A binder for this site has to satisfy two kinds of surface at once. Part of it is polar and acidic, where a binder needs matching charge and hydrogen bonds. Close by are nonpolar and aromatic side chains, which reward snug, greasy contact. The target is the cupredoxin domain-containing protein from Bradyrhizobium, and the binder is a nanobody, a single antibody domain that reaches its target mainly through three loops, CDR1 to CDR3. Nothing here was measured in a laboratory: the structures and the binding effects are all computational predictions.

Target sequence: MAQHVVQMTPTPADRFDPKDIHVKSGDEIVWKNVEPAGGDQHTATSDDGTTFDTDYVDPGKSSSPVKIEGKPGTVIPYTCQVHPLHMKGTVTIDP

Starting nanobody sequence: QVQLAESGGGLVQPGGSLRLSCSASGGSITFHDYGWYRQAPGKQRELVASIVTTGKTITNYADSVKGRFTISRDNVEKRVYLEMNNLKPEDTAVYYCNARHRLRNYWGQGTQVTVSS

Predicted structure:
Amino acid sequence: MAQHVVQMTPTPADRFDPKDIHVKSGDEIVWKNVEPAGGDQHTATSDDGTTFDTDYVDPGKSSSPVKIEGKPGTVIPYTCQVHPLHMKGTVTIDP
Amino acid sequence: QVQLAESGGGLVQPGGSLRLSCSASGGSITFHDYGWYRQAPGKQRELVASIVTTGKTITNYADSVKGRFTISRDNVEKRVYLEMNNLKPEDTAVYYCNARHRLRNYWGQGTQVTVSS
């Protein structure tokens, strides 16, 4: 089991970094909002609406760890619900 | 039990205007994340506009509607609006109100908007 960090970048970029992350089943991901104080909240919410949702992550804070489980080859697209048109990423489960 | 209801759809000529309304009733959930989606026949449902008020108010618009549509909310009446101006035939679709809370999505039944001569 490994823990990975994905950054939520500040406005105006509003992106996940890395955009597409590869993990193994059983690994954890933490999303870190690197906005300065007064910046935007962000979420990482799976597009299916059921696999994961970090809820709102405040500027300078990190999500609780999210455990990723599934079959190798699974791709989980997700979106920031504060910036839903352009702030998107994927989680891919490797062998 | 939360229910969303859309209203304000109809038939309008190109260049016309409509104002959609969405009300949330039932249950005790206060929503901070609303969206308007649309689905034309044979196409995937797409986000048109969203409004998030969990701090600052953040609005988002699809490129195809920027400058023509405005999303807003009434903090007191628990309503969300979509003001649609300069309507085009390609805006023809069923428009759905969406509200999100955690991993739960709530959807209305949809309201038809038809832009045609």

Residues are numbered sequentially along each chain. On the target, D40 and Q41 form the polar side of the site, Y56, V82 and P84 offer nonpolar surface, and a loop through G49, T50, F52 and D53 makes a separate patch. In the starting nanobody, K56 in CDR2 forms a salt bridge with target D40, while V52 and I58 lie against V82. In CDR3, R100 hydrogen-bonds to Q81, R102 pairs with D55, and L103 covers the G49–D53 loop. This nanobody is the first working design.

## Variant 1: G55T + R102G

G55T falls in CDR2 and R102G in CDR3. Predicted binding is stronger than for the starting nanobody, so this variant becomes the working design. The gain comes despite a lost salt bridge: R102 paired with target D55, whereas G102 only grazes D53. T55 touches Q41 as lightly as G55 did. Elsewhere, binder H32 now rests against Y56, and K56 and I58 both lie against D40. These new contacts may outweigh the lost charge pair, but the two mutations are not separated.

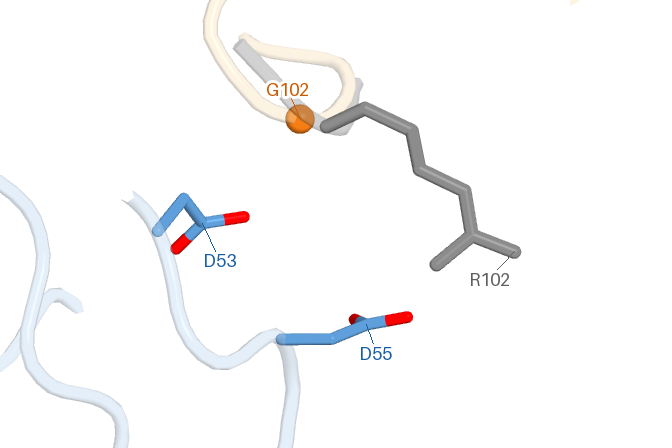
Close-up of R102G near target residues D53 and D55, with the old side chain in gray, the new one in orange and the target in blue. Only one of the repeated predictions is pictured each time, with dashes for its possible hydrogen bonds; only those that persist from model to model count as bonds in the text.

## Variant 2: K56A + L103I

This variant joins K56A in CDR2 to L103I in CDR3. Predicted binding is much weaker, and the working design is kept. There, K56 forms a salt bridge with target D40 and hydrogen-bonds to the backbone of G38, while L103 covers G49, T50, F52 and D53. The model offers no reliable placement for either new side chain. Alanine has no charge to offer D40, a likely part of the loss; the share due to L103I is unknown.

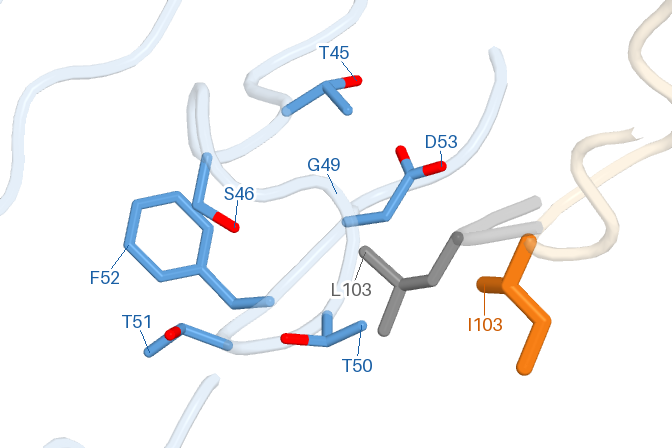
Close-up of L103I beside target residues G49, T50, F52 and D53.

## Variant 3: D33W + L103I

Here D33W, in CDR1, accompanies L103I. The pair is predicted to destabilize the complex severely, and the working design stands. D33 makes only slight contact with target Y56 and Q81, while L103 is well buried against the G49–D53 loop. Neither replacement is placed dependably, so the contacts cannot explain the result. Tryptophan is far bulkier than aspartate, but L103I is present again, and the two effects cannot be told apart.

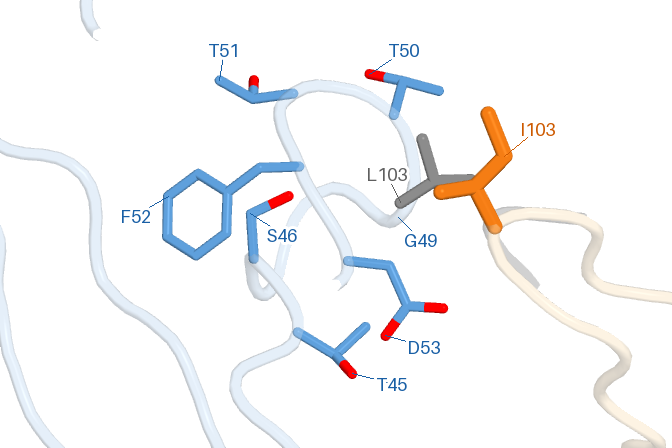
Close-up of L103I, as carried alongside D33W, with target residues G49, T50, F52 and D53.

## Variant 4: V52L + K56S

Both mutations, V52L and K56S, are in CDR2. Predicted binding is far weaker, so neither is carried forward. V52 sits against target Y56 and V82, and K56 holds D40 and the G38 backbone. The new positions are too uncertain to read. Serine is short and uncharged, so it probably cannot replace the lysine's pairing with D40. V52L is a milder change, between two nonpolar side chains, but its own effect stays hidden.

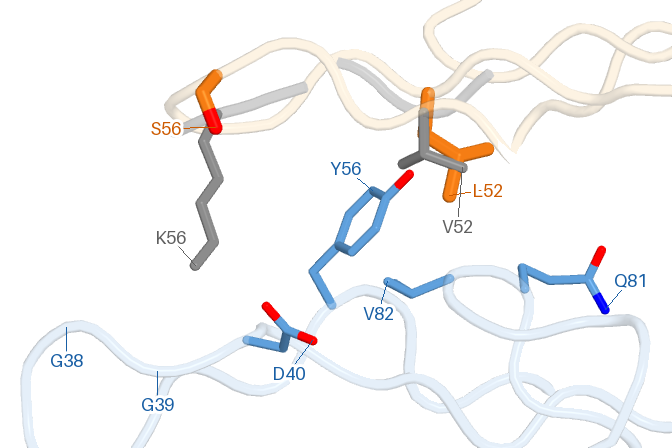
Close-up of V52L and K56S with target residues G38, D40, Y56 and V82.

## Variant 5: S50G + I58M + G102M

S50G and I58M alter CDR2, and G102M alters CDR3. Together they are predicted to destabilize the complex by a wide margin; the working design is unchanged. Before the change, S50 lightly meets target P84, I58 lies against D40 and V82, and G102 only skims D53. No trustworthy arrangement emerges for the replacements. Methionine brings much more bulk than glycine at 102, which may be hard to accommodate, but any of the three mutations could contribute.

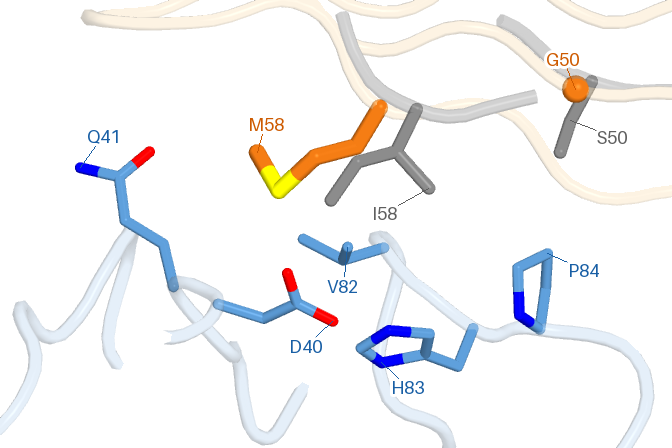
Close-up of S50G and I58M near target residues D40, V82 and P84.

## Variant 6: I58V + R100K

I58V trims a CDR2 side chain, and R100K swaps one positive residue for another in CDR3. Predicted binding is stronger, and both mutations enter the working design. V58 keeps its contact with target V82 but gives up the one with D40. K100 still lies along Q81, without the hydrogen bond R100 made. K56 also loses its packing against D40, though its salt bridge remains. Fewer contacts accompany a better prediction, so the contacts do not explain the gain.

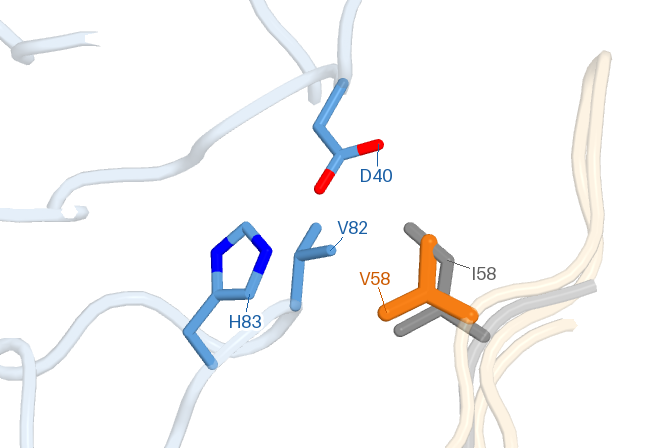
Close-up of I58V with target residues D40, V82 and H83.

## Variant 7: T30G + D33V + R104K

T30G and D33V are in CDR1, and R104K is in CDR3. The trio is predicted to stabilize the complex, and it becomes the working design. Positions 30 and 104 have no lasting contact with the target before or after. V33 replaces a charged side chain with a nonpolar one, yet it meets target Y56 and Q81 as faintly as D33 did. V52 even loses its contact with Y56. The contacts leave the improvement unexplained, and it cannot be assigned to any one mutation.

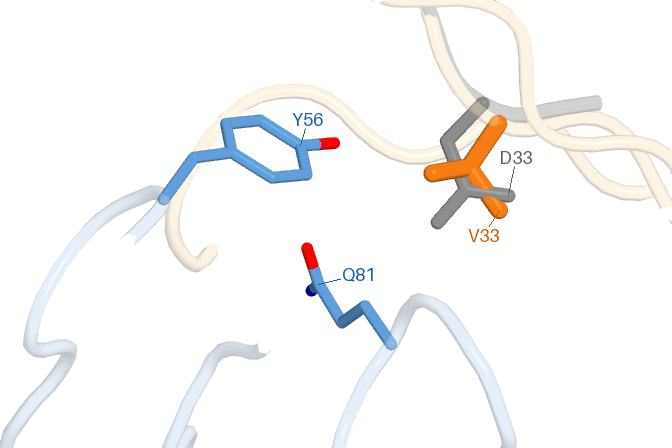
Close-up of D33V near target residues Y56 and Q81.

## Variant 8: S50N + T55R

This variant places S50N and T55R in CDR2. Predicted binding is weaker, though not drastically, and the working design is retained. The contacts alone would suggest otherwise: N50 settles against target P84, which S50 only brushed, and K56 regains packing against D40. R55 touches Q41 no more than T55 did. One possibility is that arginine's added charge finds no partner here, but S50N could equally be at fault.

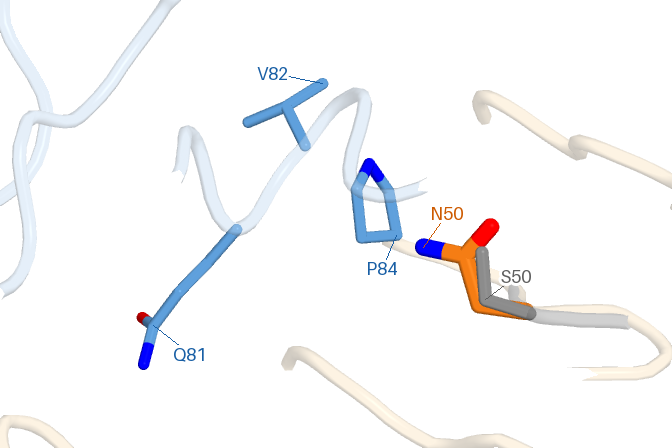
Close-up of S50N with target residues Q81, V82 and P84.

## Variant 9: H32N + G102F + L103N

H32N lies in CDR1, with G102F and L103N side by side in CDR3. The complex is predicted to be strongly destabilized, so the working design persists. H32 rested against target Y56; N32 scarcely reaches it. The backbone of G102 hydrogen-bonded to Q81, a link absent with F102, which makes only glancing contacts. L103 spanned G49, T50 and D53, while N103 keeps to G49, with a hydrogen bond to its backbone. Polar asparagine is probably a poor stand-in for leucine's nonpolar surface, though the three changes act together.

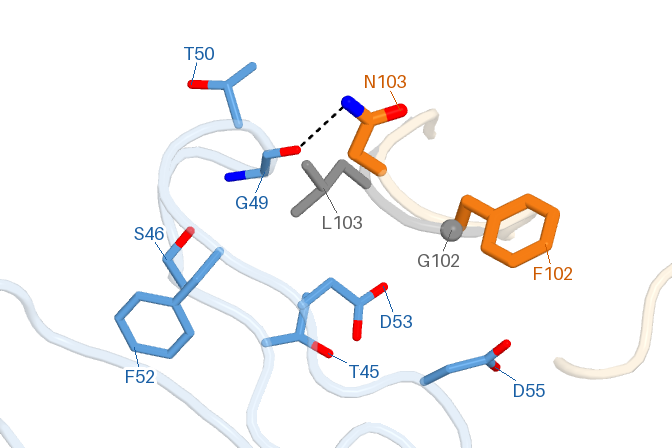
Close-up of G102F and L103N with target residues G49, T50, D53 and D55.

## Variant 10: T54Y + K100R + L103R

T54Y enlarges a CDR2 side chain, while K100R and L103R change CDR3. Predicted binding is far weaker, and none of these mutations is kept. T54 had hydrogen-bonded to target Q41 and touched Y56, K100 lay along Q81, and L103 covered G49, T50 and D53. The modelled replacements are not dependable enough to compare. Arginine was already present at 100 in earlier working designs, so T54Y or L103R seems the likelier source of trouble.

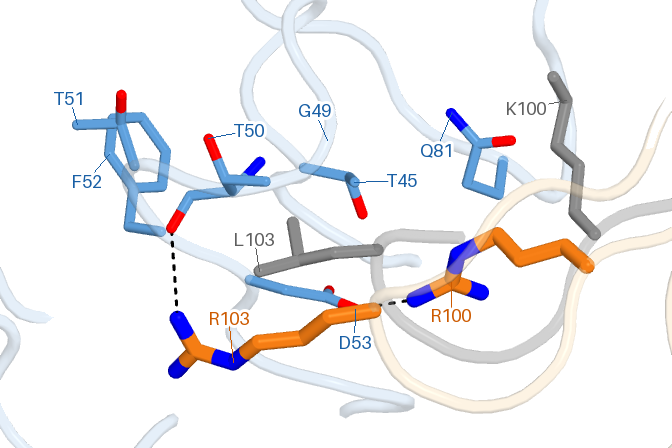
Close-up of K100R and L103R near target residues G49, T50, D53 and Q81.

## Variant 11: H32K + T53E

H32K changes CDR1 and T53E changes CDR2. Predicted binding is essentially unchanged, and the working design stays in place. K32 still lies against target Y56, as H32 did, and position 53 has no steady partner with either residue. T54 gains contact with Q41, and K56 with D40, without a visible benefit. Lysine's long chain may suffice to preserve the Y56 contact, which would fit the level result.

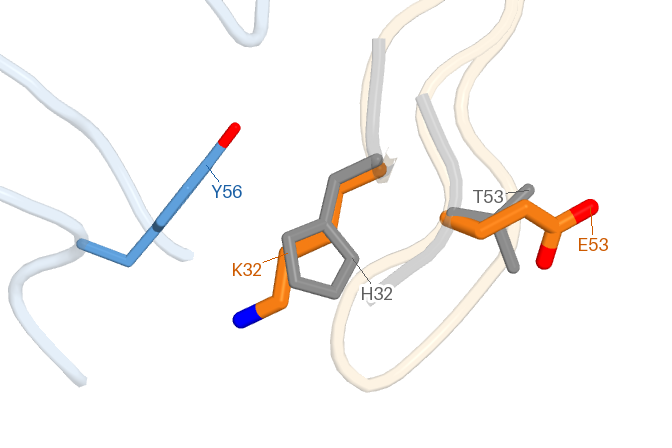
Close-up of H32K and T53E with target residue Y56.

## Variant 12: V58I + K100L + L103I

V58I restores an earlier CDR2 residue, joined by K100L and L103I in CDR3. The combination is predicted to destabilize the complex greatly, leaving the working design as before. V58 had rested on target V82, K100 on Q81, and L103 on G49, T50 and D53. None of the new side chains has a credible position. Isoleucine at 58 belonged to earlier working designs, so suspicion falls more on the CDR3 changes; leucine also lacks the polar group that lysine can offer near Q81.

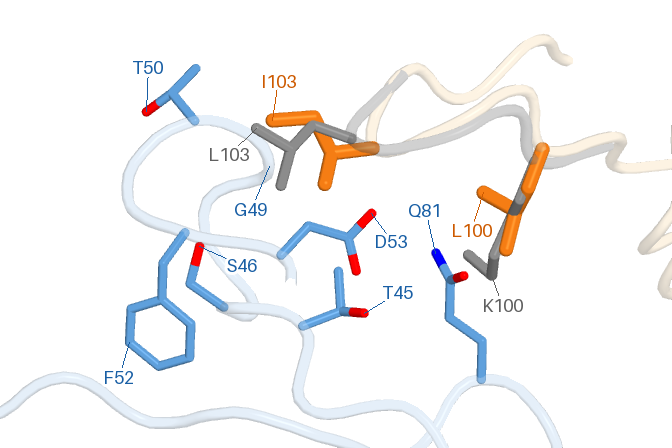
Close-up of K100L and L103I with target residues G49, T50, D53 and Q81.

## Variant 13: H32Y + V58W

H32Y exchanges one aromatic residue for another in CDR1, and V58W puts a much larger one in CDR2. Predicted binding is far weaker, and the working design remains. Y32 keeps contact with target Y56, and W58 reaches both Q41 and V82. The losses lie nearby: K56 no longer forms its salt bridge with D40, K100 leaves Q81, and V52 trades V82 for Y56. Tryptophan's size probably disturbs these neighbors, although H32Y is not tested separately.

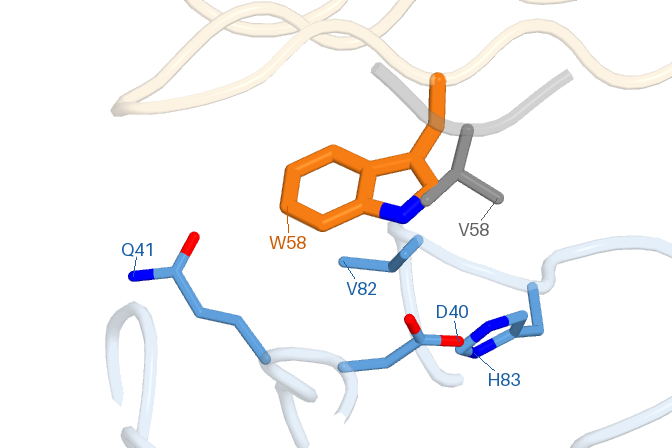
Close-up of V58W with target residues D40, Q41 and V82.

## Variant 14: V33F + T55Y

V33F in CDR1 and T55Y in CDR2 each introduce an aromatic ring. The pair is predicted to stabilize the complex, and this variant becomes the working design. F33 settles against target Q81, where V33 made only faint contact. Y55 lies along Q41 and hydrogen-bonds to the backbone of G39, while T55 merely brushed Q41. V52 also regains Y56. The larger side chains plausibly reach surface their predecessors missed, but their separate contributions are unknown.

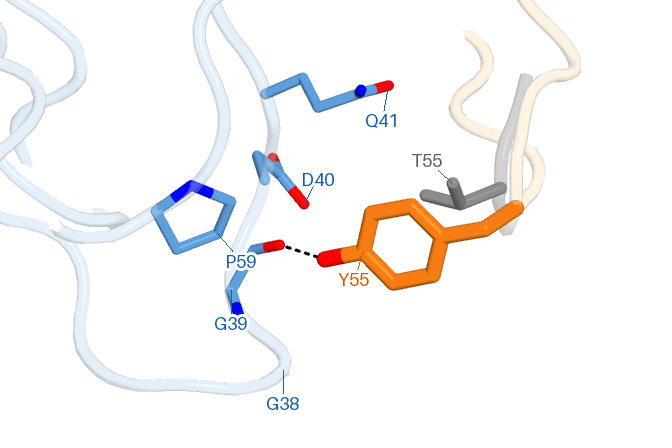
Close-up of T55Y with target residues G39, D40 and Q41.

## Variant 15: Y55L + K56E + V58I

Three neighboring CDR2 residues change here: Y55L, K56E and V58I. Predicted binding is much weaker, so the working design is untouched. L55 keeps none of Y55's contacts with target G39 and Q41. E56 sets a negative charge close to D40, where K56 had formed a salt bridge. I58 still meets V82 and adds D40. Repulsion between the like charges is a probable cause, compounded perhaps by the loss of tyrosine.

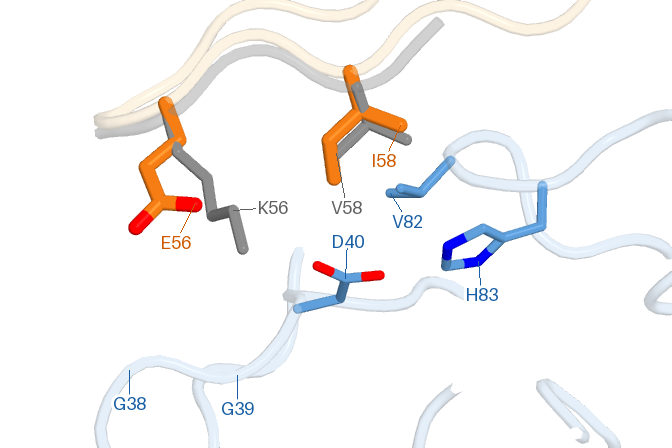
Close-up of K56E and V58I with target residues G38, D40 and V82.

## Variant 16: G102P + L103K

G102P and L103K are adjacent in CDR3. They are predicted to destabilize the complex heavily, and the working design is not replaced. P102 lies against target D53 and D55 but lacks the backbone hydrogen bond that G102 made to Q81. K103 only skims the G49–D53 loop that L103 covered closely. Lysine's charge probably does not make up for leucine's nonpolar contact, even with D53 nearby, but the two changes are not separated.

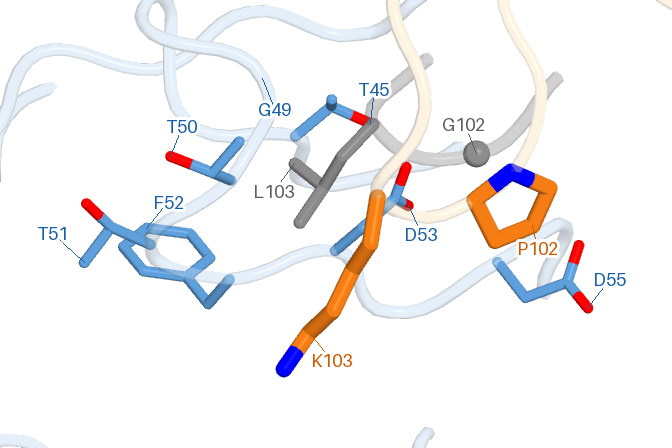
Close-up of G102P and L103K with target residues G49, F52, D53 and D55.

## The final design

The best design overall is variant 14, whose predicted binding is far stronger than that of the starting nanobody. It differs by T30G, D33F, G55Y, I58V, R100K, R102G and R104K.

Final nanobody sequence: QVQLAESGGGLVQPGGSLRLSCSASGGSIGFHFYGWYRQAPGKQRELVASIVTTYKTVTNYADSVKGRFTISRDNVEKRVYLEMNNLKPEDTAVYYCNAKHGLKNYWGQGTQVTVSS

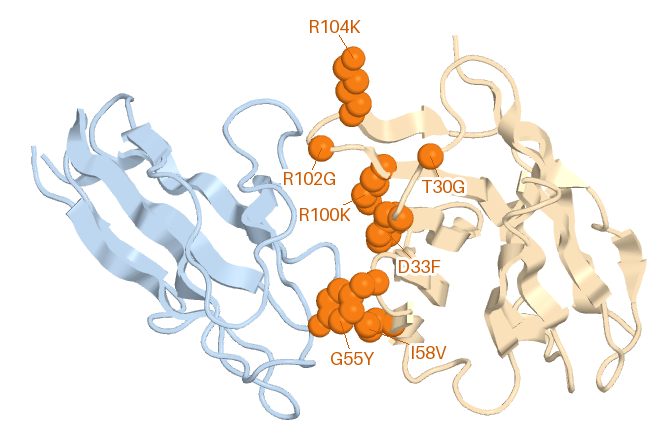
The whole final complex, with the target in pale blue, the binder in pale orange, and the side chains that differ from the start as orange spheres.

## What this target wants from a binder

The predictions favor a positively charged, long side chain at binder position 56, facing target D40. Alanine, serine and glutamate there all accompany large predicted losses, always with other mutations present. At 103, they favor leucine against the G49–D53 loop. Every replacement tried coincides with much weaker predicted binding, including polar, charged and even isoleucine side chains; polarity cannot account for the isoleucine cases, and none was tested alone.

Next to it, glycine at 102 looks preferable to methionine, phenylalanine or proline, and its backbone bonds to Q81 in the final model. At 58, a compact nonpolar residue suits V82: valine appears in the best design, isoleucine served earlier, and tryptophan is best avoided. Tyrosine at 55 can use Q41 and the G39 backbone, while phenylalanine at 33 can cover Q81. Both arrived together, so their individual value is uncertain. Position 32 seems more forgiving, since histidine and lysine both maintain contact with Y56.

V52, T54 and N60 complete the modelled interface, through nonpolar contact with Y56 and V82, a hydrogen bond to Q41, and one to the V82 backbone. The first two were changed only within much weaker combinations, and N60 was never varied, so keeping all three is the cautious choice.